Tuning a nanobody against an antibiotic biosynthesis monooxygenase

The target is an antibiotic biosynthesis monooxygenase from Chloroflexota: MYIVVVHSHIQPEHVERFREVTVENAEASRREAGCVRFDVIQQADDPTRFTFIEMFKSKEDGARHLETSHFTKWLEEAVPLMTEPRTRVIYQDVSLT

The starting nanobody, numbered sequentially rather than by an antibody scheme, is: QVQLVETGGGLVQPGGSLRLSCTASGFTFSRDYMRWVRQAPGKGLEWLSGIFWDETDGTYADSVKGRFTISRDNAKNTLYLQMNSLQPDDTAVYFCAARVDIIDRRSGRLVAKDYWGQGTQVTVSS

Computed backbone of the complex, before any changes:
């Protein structure tokens, strides 16, 4: 299991657009054969902050995701809406449902 | 300024080996997914291998799996590709590549951009 947690901080005026483009990417990502989970959550008390919980069957599937057209489109559309580069941290599972 | 510099290419006989190096600067190498790609004469870019920033196992295209080994040294900002059992159709310019979020100087906005260096020529010829 390969797990990446992503944190993004979005310019306030672009939160709605970011949600739209991110939902499209999340839906396409969940259709990847190697994708186990692709959850997008928004911080309840600060709507400018988003977290993605991305889980792939393997590192190879995670690398394959980075080469998809839906991810490339997301980079083009979403990165300019951020205030700073997103953070990406690799996690190991301890207990999953 | 993002800079990637590939070295270690050359002429080898079929079945031979080469080790490529890529030195990186101008971005946080230790937090980026790094890749090797190649471009054969008259062809598009072909992804070969990638490695995440935790320096563990690499990933490989089927065409090179078992022959090529990717590694990285985050302390030296250097990416490596060990190439064994080289064949004539491995002849190409080899690039290391990164996708980096940078501030676009003209707009002042963040953009995601693909970078690769000048490349290093690998020629496999009998």
């Amino acid at each position: 299991m390969y797990i990446v947690v992503v944190h993004s901080h979005i310019q306030p005026e672009h939160v709605e657009r970011f949600r739209e483009v991110t939902v499209e990417n999340a839906e396409a990502s969940r259709r990847e054969a190697g994708c186990v989970r692709f959850d997008v959550i928004q911080q309840a008390d600060d709507p400018t902050r988003f977290t993605f919980i991305e889980m792939f069957k393997s590192k190879e599937d995670g690398a394959r995701h980075l080469e998809t057209s839906h991810f490339t489109k997301w980079l083009e559309e979403a990165v300019p809406l951020m205030t700073e580069p997103r953070t990406r941290v690799i996690y190991q599972d301890v207990s999953l449902t | 300024q993002v800079q990637l510099v590939e070295t270690g290419g050359g002429l080898v006989q079929p079945g031979g080996s080469l080790r490529l190096s890529c030195t990186a600067s101008g971005f946080t190498f230790s937090r980026d997914y790094m890749r090797w790609v190649r471009q054969a004469p008259g062809k598009g870019l072909e992804w070969l291998s990638g490695i995440f920033w935790d320096e563990t196992d690499g990933t490989y295209a089927d065409s090179v799996k078992g022959r090529f080994t990717i590694s990285r040294d985050n302390a030296k900002n250097t990416l490596y590709l060990q190439m064994n059992s080289l064949q004539p159709d491995d002849t190409a310019v080899y690039f290391c590549a990164a996708r980096v979020d940078i501030i676009d100087r003209r707009s002042g906005r963040l953009v995601a951009k693909d970078y690769w260096g000048q490349g290093t020529q690998v020629t496999v010829s009998s």

Every structure and every effect on binding described here is a computational prediction, not a measurement.

1. Q: The starting nanobody is the first template. Its Tyr33, in CDR1, rests against target Ala63 and Leu66, while its Asp101, in CDR3, touches target Pro85 and forms a salt bridge with Arg86. What do Y33L and D101I do together?
A: They are predicted to be severely damaging. The mutant has no reliable pose, so its contacts cannot be read. Losing the aromatic ring, the charge pair or both could be responsible.

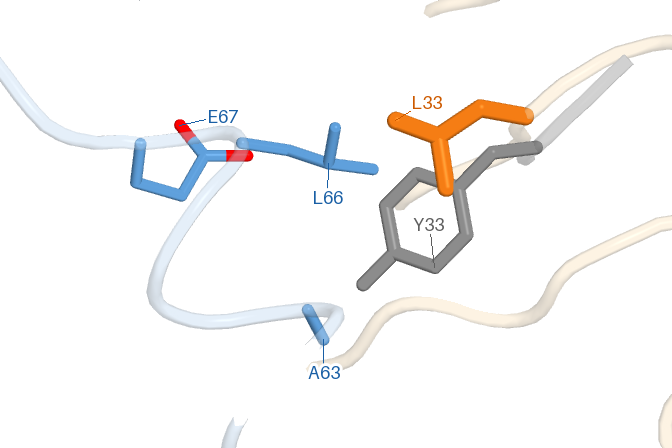
Y33L laid onto the template's pose near target Ala63, Leu66 and Glu67, with the old side chain gray, the new one orange and target residues blue. Throughout, dashed lines are the polar contacts of just the one model drawn; the discussion ignores those that don't recur across predictions.

2. Q: Binder Ala112, in CDR3, sits against the target's helical residues Leu75 and Val79. How does A112R fare?
A: This change is predicted to be damaging. Arginine keeps both neighbours and adds a salt bridge to target Glu76. Elsewhere, some contacts form, but binder Asp32 loses its bridge to target Arg88 and binder Tyr33 leaves target Ala63. Fitting in the longer side chain may shift the binder at a cost that the new charge pair cannot repay.

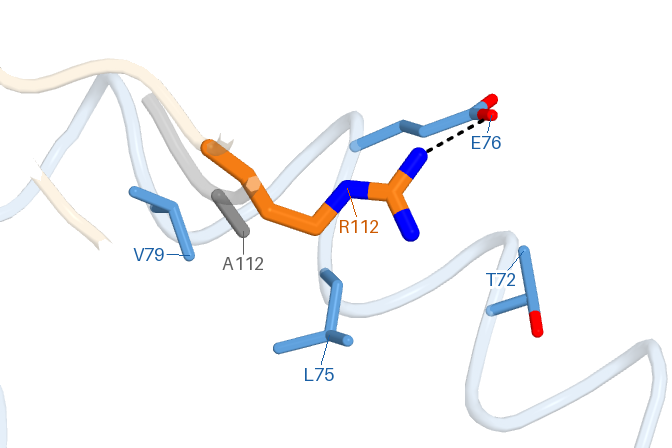
A112R beside target Thr72, Leu75, Glu76 and Val79.

3. Q: In CDR2, binder Phe52 nestles among target Tyr2, Lys59, Gly62, Ala63, Leu66 and Ile90. In CDR3, binder Leu110 lies against target Val79, Glu84 and Pro85. What follows from F52E with L110F?
A: Heavy damage is predicted, and the mutant cannot be placed with confidence. Putting a charge into the largely nonpolar patch around binder position 52 is a plausible cause, though the bulkier residue at 110 may contribute.

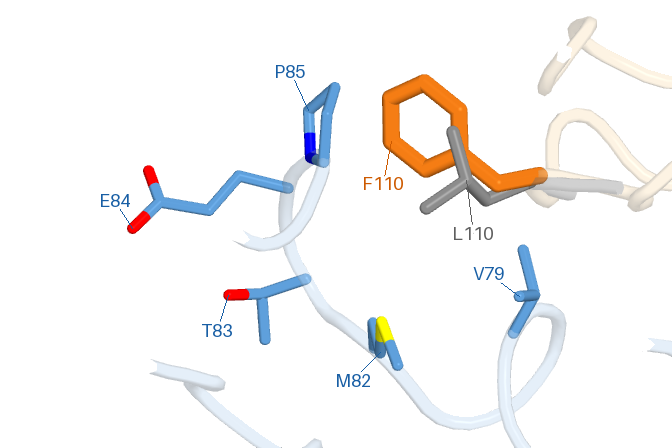
L110F with target Val79, Met82, Thr83, Glu84 and Pro85.

4. Q: What if binder Phe52, with that same broad set of neighbours, is changed alone by F52M?
A: The change is predicted to be tolerated, with no clear gain or loss, so the template stays. Methionine touches just Tyr2 and Leu66 on the target. A flexible hydrophobic chain of similar size seems able to stand in for the ring.

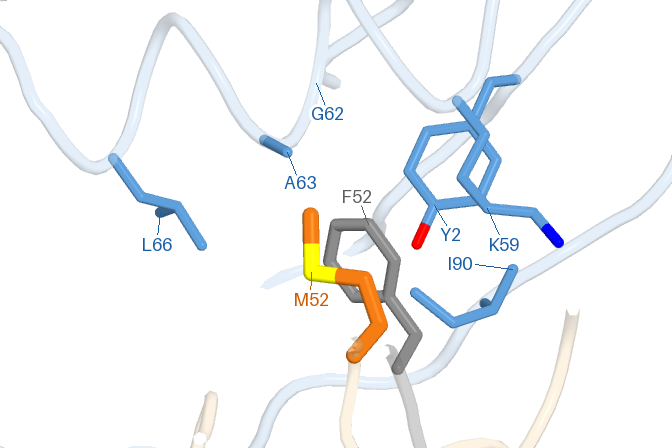
F52M among target Tyr2, Lys59, Gly62, Ala63, Leu66 and Ile90.

5. Q: Binder Tyr33 leans on target Ala63 and Leu66, and binder Asp54, in CDR2, pairs with target Lys59 while touching Ile90. What is the effect of Y33F plus D54S?
A: The pair is predicted to be advantageous and becomes the template. Binder Phe33 keeps the ring's contacts, while Ser54 only grazes target Ile90. Target Lys59 loses that salt bridge, along with its contacts to binder Phe52 and Thr56. These losses do not explain the gain, and neither change can be credited alone.

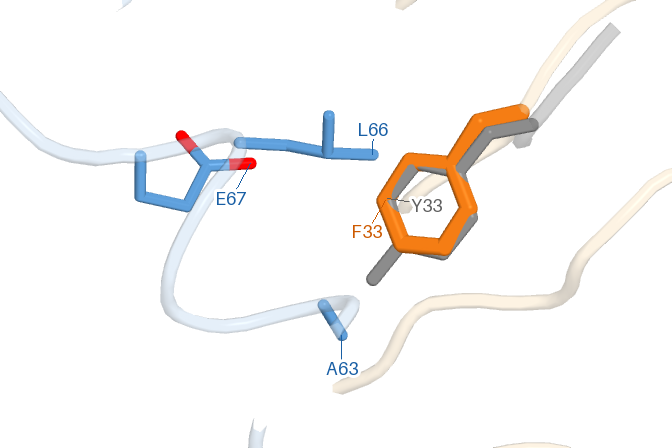
Y33F next to target Ala63, Leu66 and Glu67.

6. Q: The template's Phe33 covers target Ala63 and Leu66, and its Arg109, in CDR3, meets target Pro80. How do F33P and R109M perform?
A: This mutant is predicted to be strongly damaging. Binder Met109 still meets target Pro80, but Pro33 leaves the helix and merely brushes target Arg88. Binder Phe52 also slips off target Tyr2 and Ala63. Proline removes the ring and restricts the backbone, making it the likelier culprit.

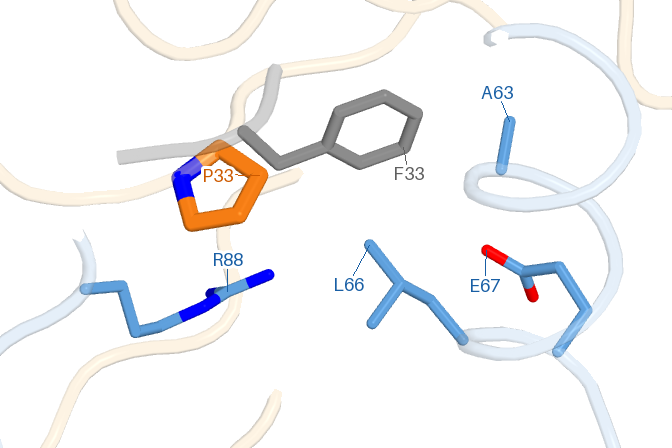
F33P with target Ala63, Leu66, Glu67 and Arg88.

7. Q: Binder Arg31, in CDR1, makes a backbone hydrogen bond with target Arg88, and binder Asp101 engages target Pro85 and Arg86. What about R31Y with D101F?
A: The combination is predicted to be very damaging, and no dependable pose emerges. Phenylalanine cannot replace the salt bridge to target Arg86, which may matter, but the tyrosine's effect cannot be separated out.

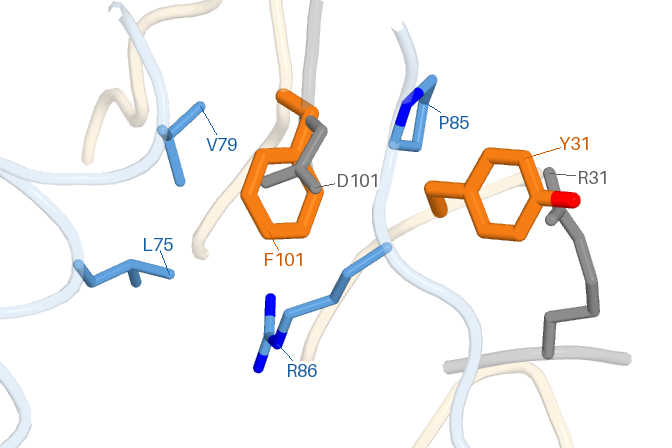
D101F and R31Y, shown with target Leu75, Val79, Pro85 and Arg86.

8. Q: With binder Phe33 against target Ala63 and Leu66, and binder Asp101 against target Pro85 and Arg86, what do F33W and D101Y bring?
A: They too are predicted to be severely damaging, leaving the binder's placement uncertain. Every mutant lacking its Asp101 has behaved this way, suggesting that the acid matters, although each carries another change. Here tryptophan might also crowd the target helix.

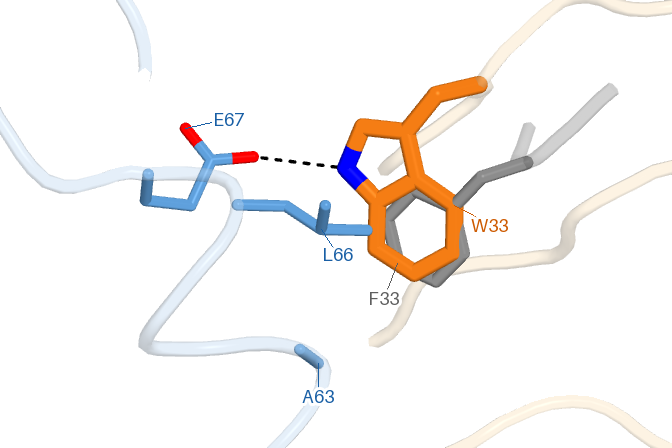
F33W beside target Ala63, Leu66 and Glu67.

9. Q: In the binder's CDR2, Trp53 lies across target Arg88 and Ile90, while Asp57 only skims target Lys59. Where do W53P and D57E lead?
A: The predicted effect is strongly damaging. Binder Pro53 has no lasting target contact, and binder Arg31 loses its bond to target Arg88. Target Lys59 gains a backbone hydrogen bond with binder Glu57 and a salt bridge with binder Glu55. These apparently cannot offset a missing ring or a stiffened loop.

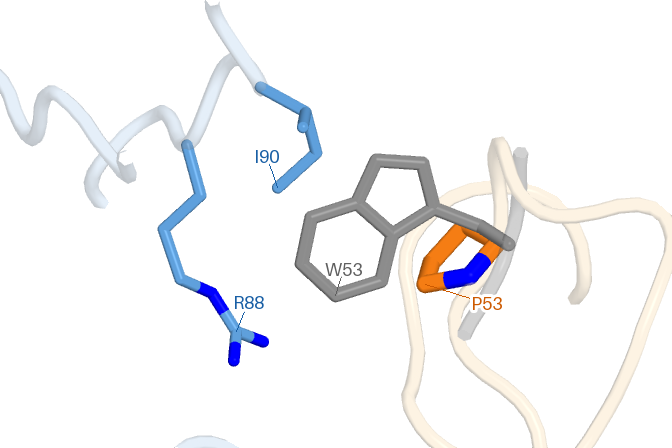
W53P near target Arg88 and Ile90.

10. Q: Binder Glu55, in CDR2, lightly touches target Tyr2 and Ile90, and binder Ala112 sits on target Leu75 and Val79. How does E55Y with A112F turn out?
A: It is predicted to be highly damaging, with no trustworthy pose. Crowding at binder position 112 would fit the earlier arginine result, though replacing the acid at 55 could also hurt.

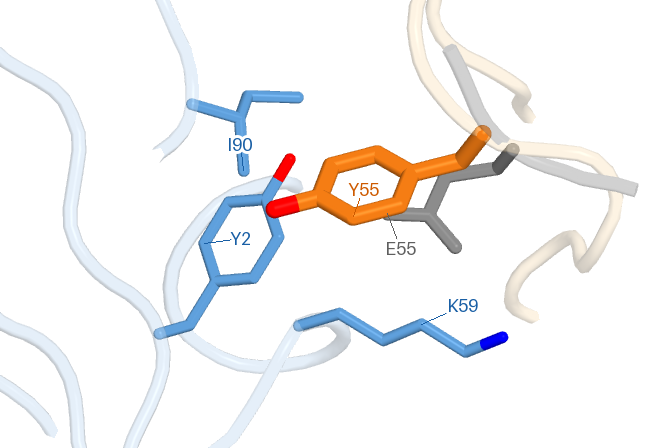
E55Y laid onto the template's pose, with target Tyr2, Lys59 and Ile90.

11. Q: The binder's Thr59, in CDR2, contacts the target's Lys59, Glu60 and Ala63, and binder Arg109 touches target Pro80. What happens with T59F and R109M?
A: Together they are predicted to be damaging. Binder Met109 retains target Pro80, and binder Phe59 trades target Glu60 for Tyr2. Meanwhile, binder Phe52 loses target Tyr2 and binder Phe33 loses target Ala63, so the added ring may displace those already there.

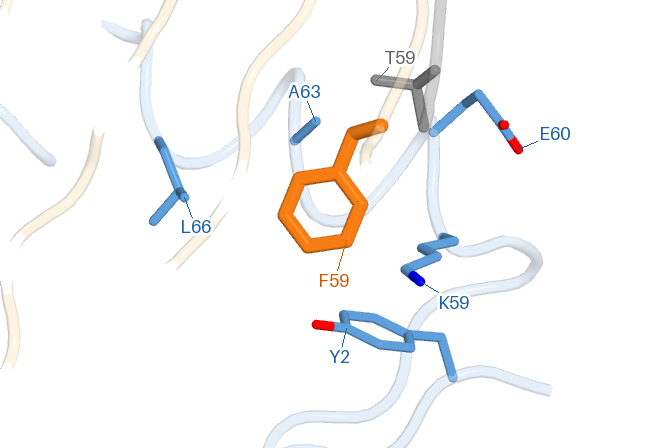
T59F among target Tyr2, Lys59, Glu60, Ala63 and Leu66.

12. Q: The template's Phe52 touches target Tyr2, Gly62, Ala63, Leu66 and Ile90. What does F52W do?
A: The larger ring is predicted to be damaging. It lies against target Leu66 and Arg88, and although binder Glu55 gains polar contacts, the salt bridge from binder Arg35 to target Glu67 disappears. Since methionine is tolerated here, tryptophan probably has the wrong size or shape.

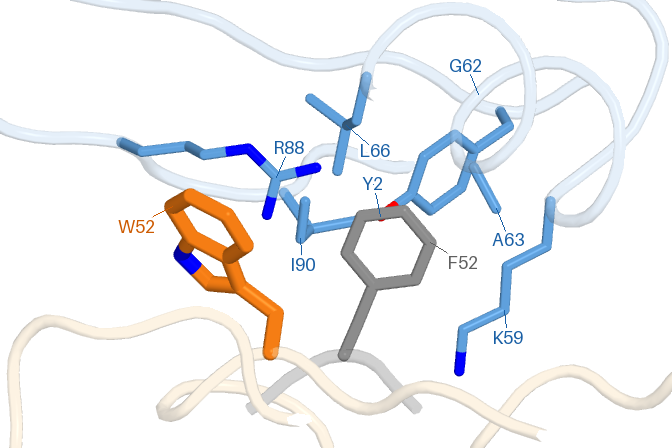
F52W with target Tyr2, Lys59, Gly62, Ala63, Leu66, Arg88 and Ile90.

13. Q: Binder Trp53 rests on target Arg88 and Ile90. How does W53I compare?
A: It is predicted to be damaging. Isoleucine makes no consistent contact with the target, and amid other rearrangements binder Phe33 and Phe52 both leave target Ala63. Being hydrophobic seems insufficient without tryptophan's reach and flat face.

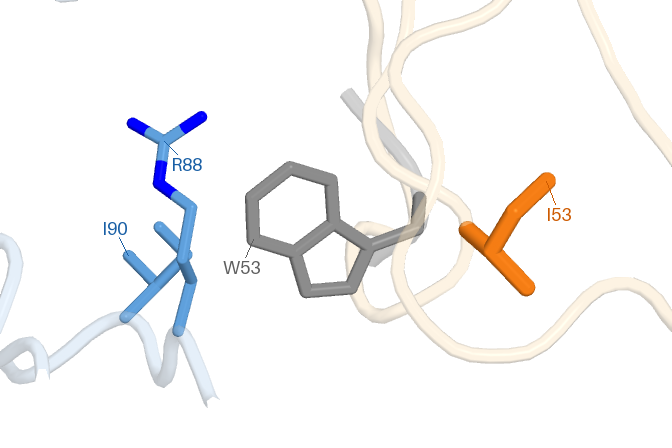
W53I beside target Arg88 and Ile90.

14. Q: Binder Thr59 sits by target Lys59, Glu60 and Ala63, and binder Arg109 by target Pro80. What comes of T59R plus R109W?
A: A severely damaging effect is predicted, and the complex is too uncertain to interpret. Arginine could be too bulky here, as phenylalanine may be, or be repelled by target Lys59. The tryptophan's share is unknown.

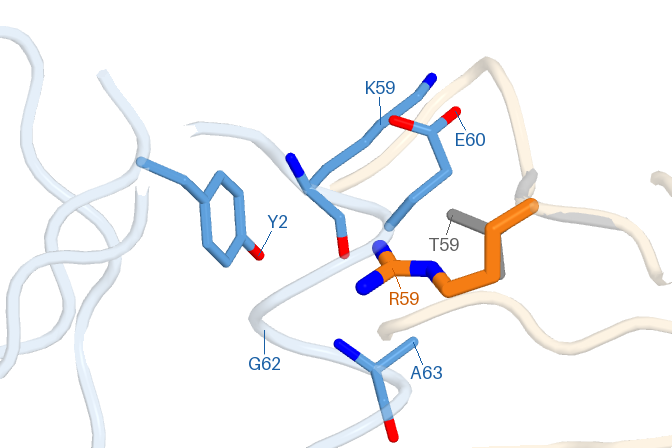
T59R laid onto the template's pose, with target Tyr2, Lys59, Glu60, Gly62 and Ala63.

15. Q: Binder Asp32, in CDR1, just reaches target Arg88, while binder Phe52 spans target Tyr2, Gly62, Ala63, Leu66 and Ile90. What do D32N and F52V yield?
A: The pair is predicted to be very damaging. Binder Asn32 has no stable partner, and Val52 makes only glancing contact with target Leu66 and Arg88. Valine is probably too short to cover the patch, though the lost charge at binder position 32 may add to the harm.

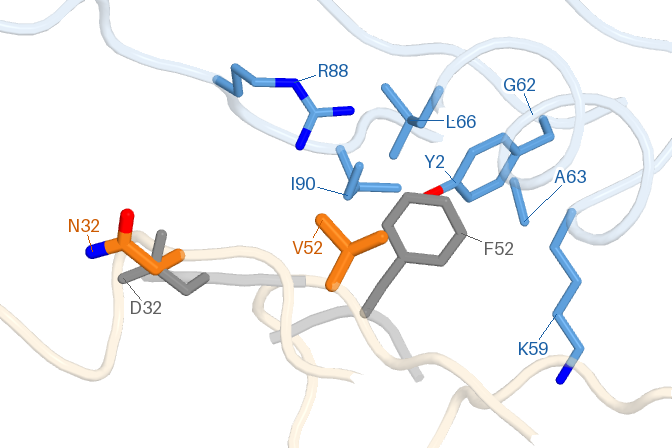
F52V and D32N, shown with target Tyr2, Lys59, Gly62, Ala63, Leu66, Arg88 and Ile90.

16. Q: Binder Ile103, in CDR3, has no persistent contact with the target. What is the effect of I103R?
A: This change is predicted to be advantageous and joins Y33F and D54S in the template. Arginine hydrogen bonds to the backbone of target Thr83. Binder Arg99 also gains a hydrogen bond to target Thr72, and binder Leu110 reaches target Met82. A long hydrogen bond donor at an unused position seems to help seat CDR3 against the target loop.

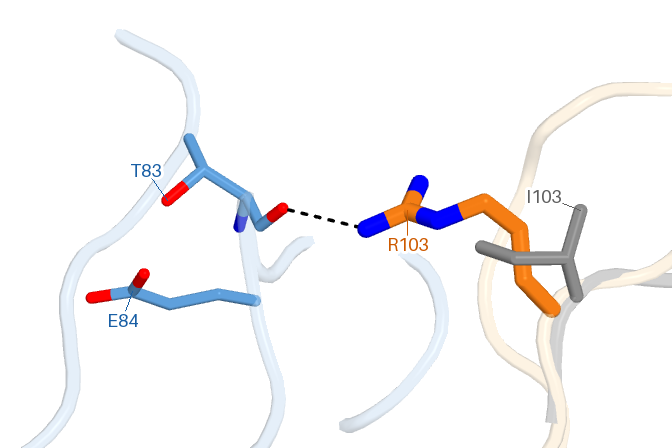
I103R next to target Thr83 and Glu84.

17. Q: Binder Phe33 lies on target Ala63 and Leu66, and binder Ser54 now has no regular target contact. How do F33Y and S54P fare?
A: They are predicted to be advantageous, and both are kept. The restored Tyr33 touches target Leu66 and Glu67, hydrogen bonding to the latter, while binder Pro54 grazes target Arg88. The binder's framework Trp47 gains target Ala63 and Glu67, and its Phe52 trades target Tyr2 and Gly62 for Arg88. The hydroxyl may help and proline may steady CDR2, but neither is isolated. Mutant 5 improves while dropping that hydroxyl, so any benefit may depend on context.

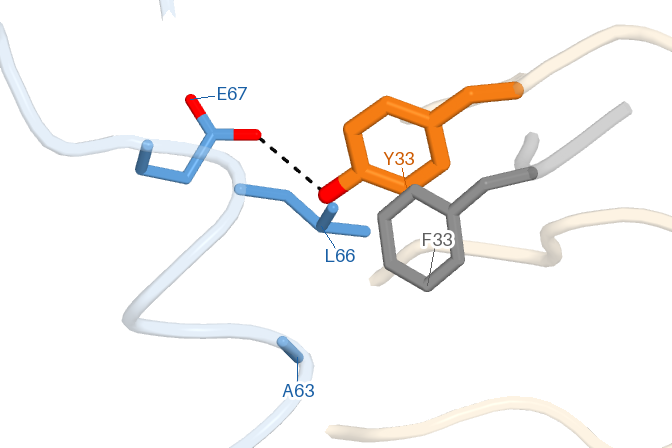
F33Y with target Ala63, Leu66 and Glu67.

Mutant 17 is the best design overall. It differs from the start only by D54P and I103R, a combination predicted to be strongly advantageous, although confidence in the modelled interface is moderate. Its sequence is: QVQLVETGGGLVQPGGSLRLSCTASGFTFSRDYMRWVRQAPGKGLEWLSGIFWPETDGTYADSVKGRFTISRDNAKNTLYLQMNSLQPDDTAVYFCAARVDIRDRRSGRLVAKDYWGQGTQVTVSS

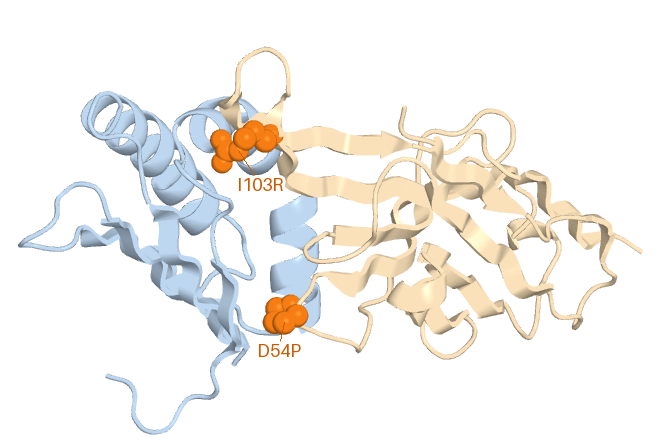
The whole final complex, with the target pale blue, the binder pale orange and side chains that differ from the start as orange spheres.

So what does this target want from a binder? Along the target helix bearing Ala63, Leu66 and Glu67, the predictions favor tyrosine or phenylalanine at binder position 33 and a medium-sized hydrophobic residue, phenylalanine or methionine, at 52, with Trp47 alongside. They also favor binder Trp53 near target Arg88, although its final contact is a backbone hydrogen bond. Complementary charges surround this patch: binder Arg35, Glu55 and Lys65 pair with target Glu67, Lys59 and Glu60, respectively. Binder position 54 needs no acid and accommodates proline.

In CDR3, the predictions favor a small Ala112 against target Leu75 and Val79, and a long donor, Arg103, reaching the backbone of target Thr83. The best model also keeps binder Asp101 paired with target Arg86, binder Leu110 against target Val79 and the following loop, and binder Arg99 bonded to the backbone of target Leu66.

On the binder, single changes argue against tryptophan at 52, isoleucine at 53 and arginine at 112. Paired changes warn, less certainly, against removing the acid at 101, losing the ring at 33, adding bulk at 59, or making 52 short or charged. In these models, a new salt bridge does not guarantee a gain when existing packing is disturbed.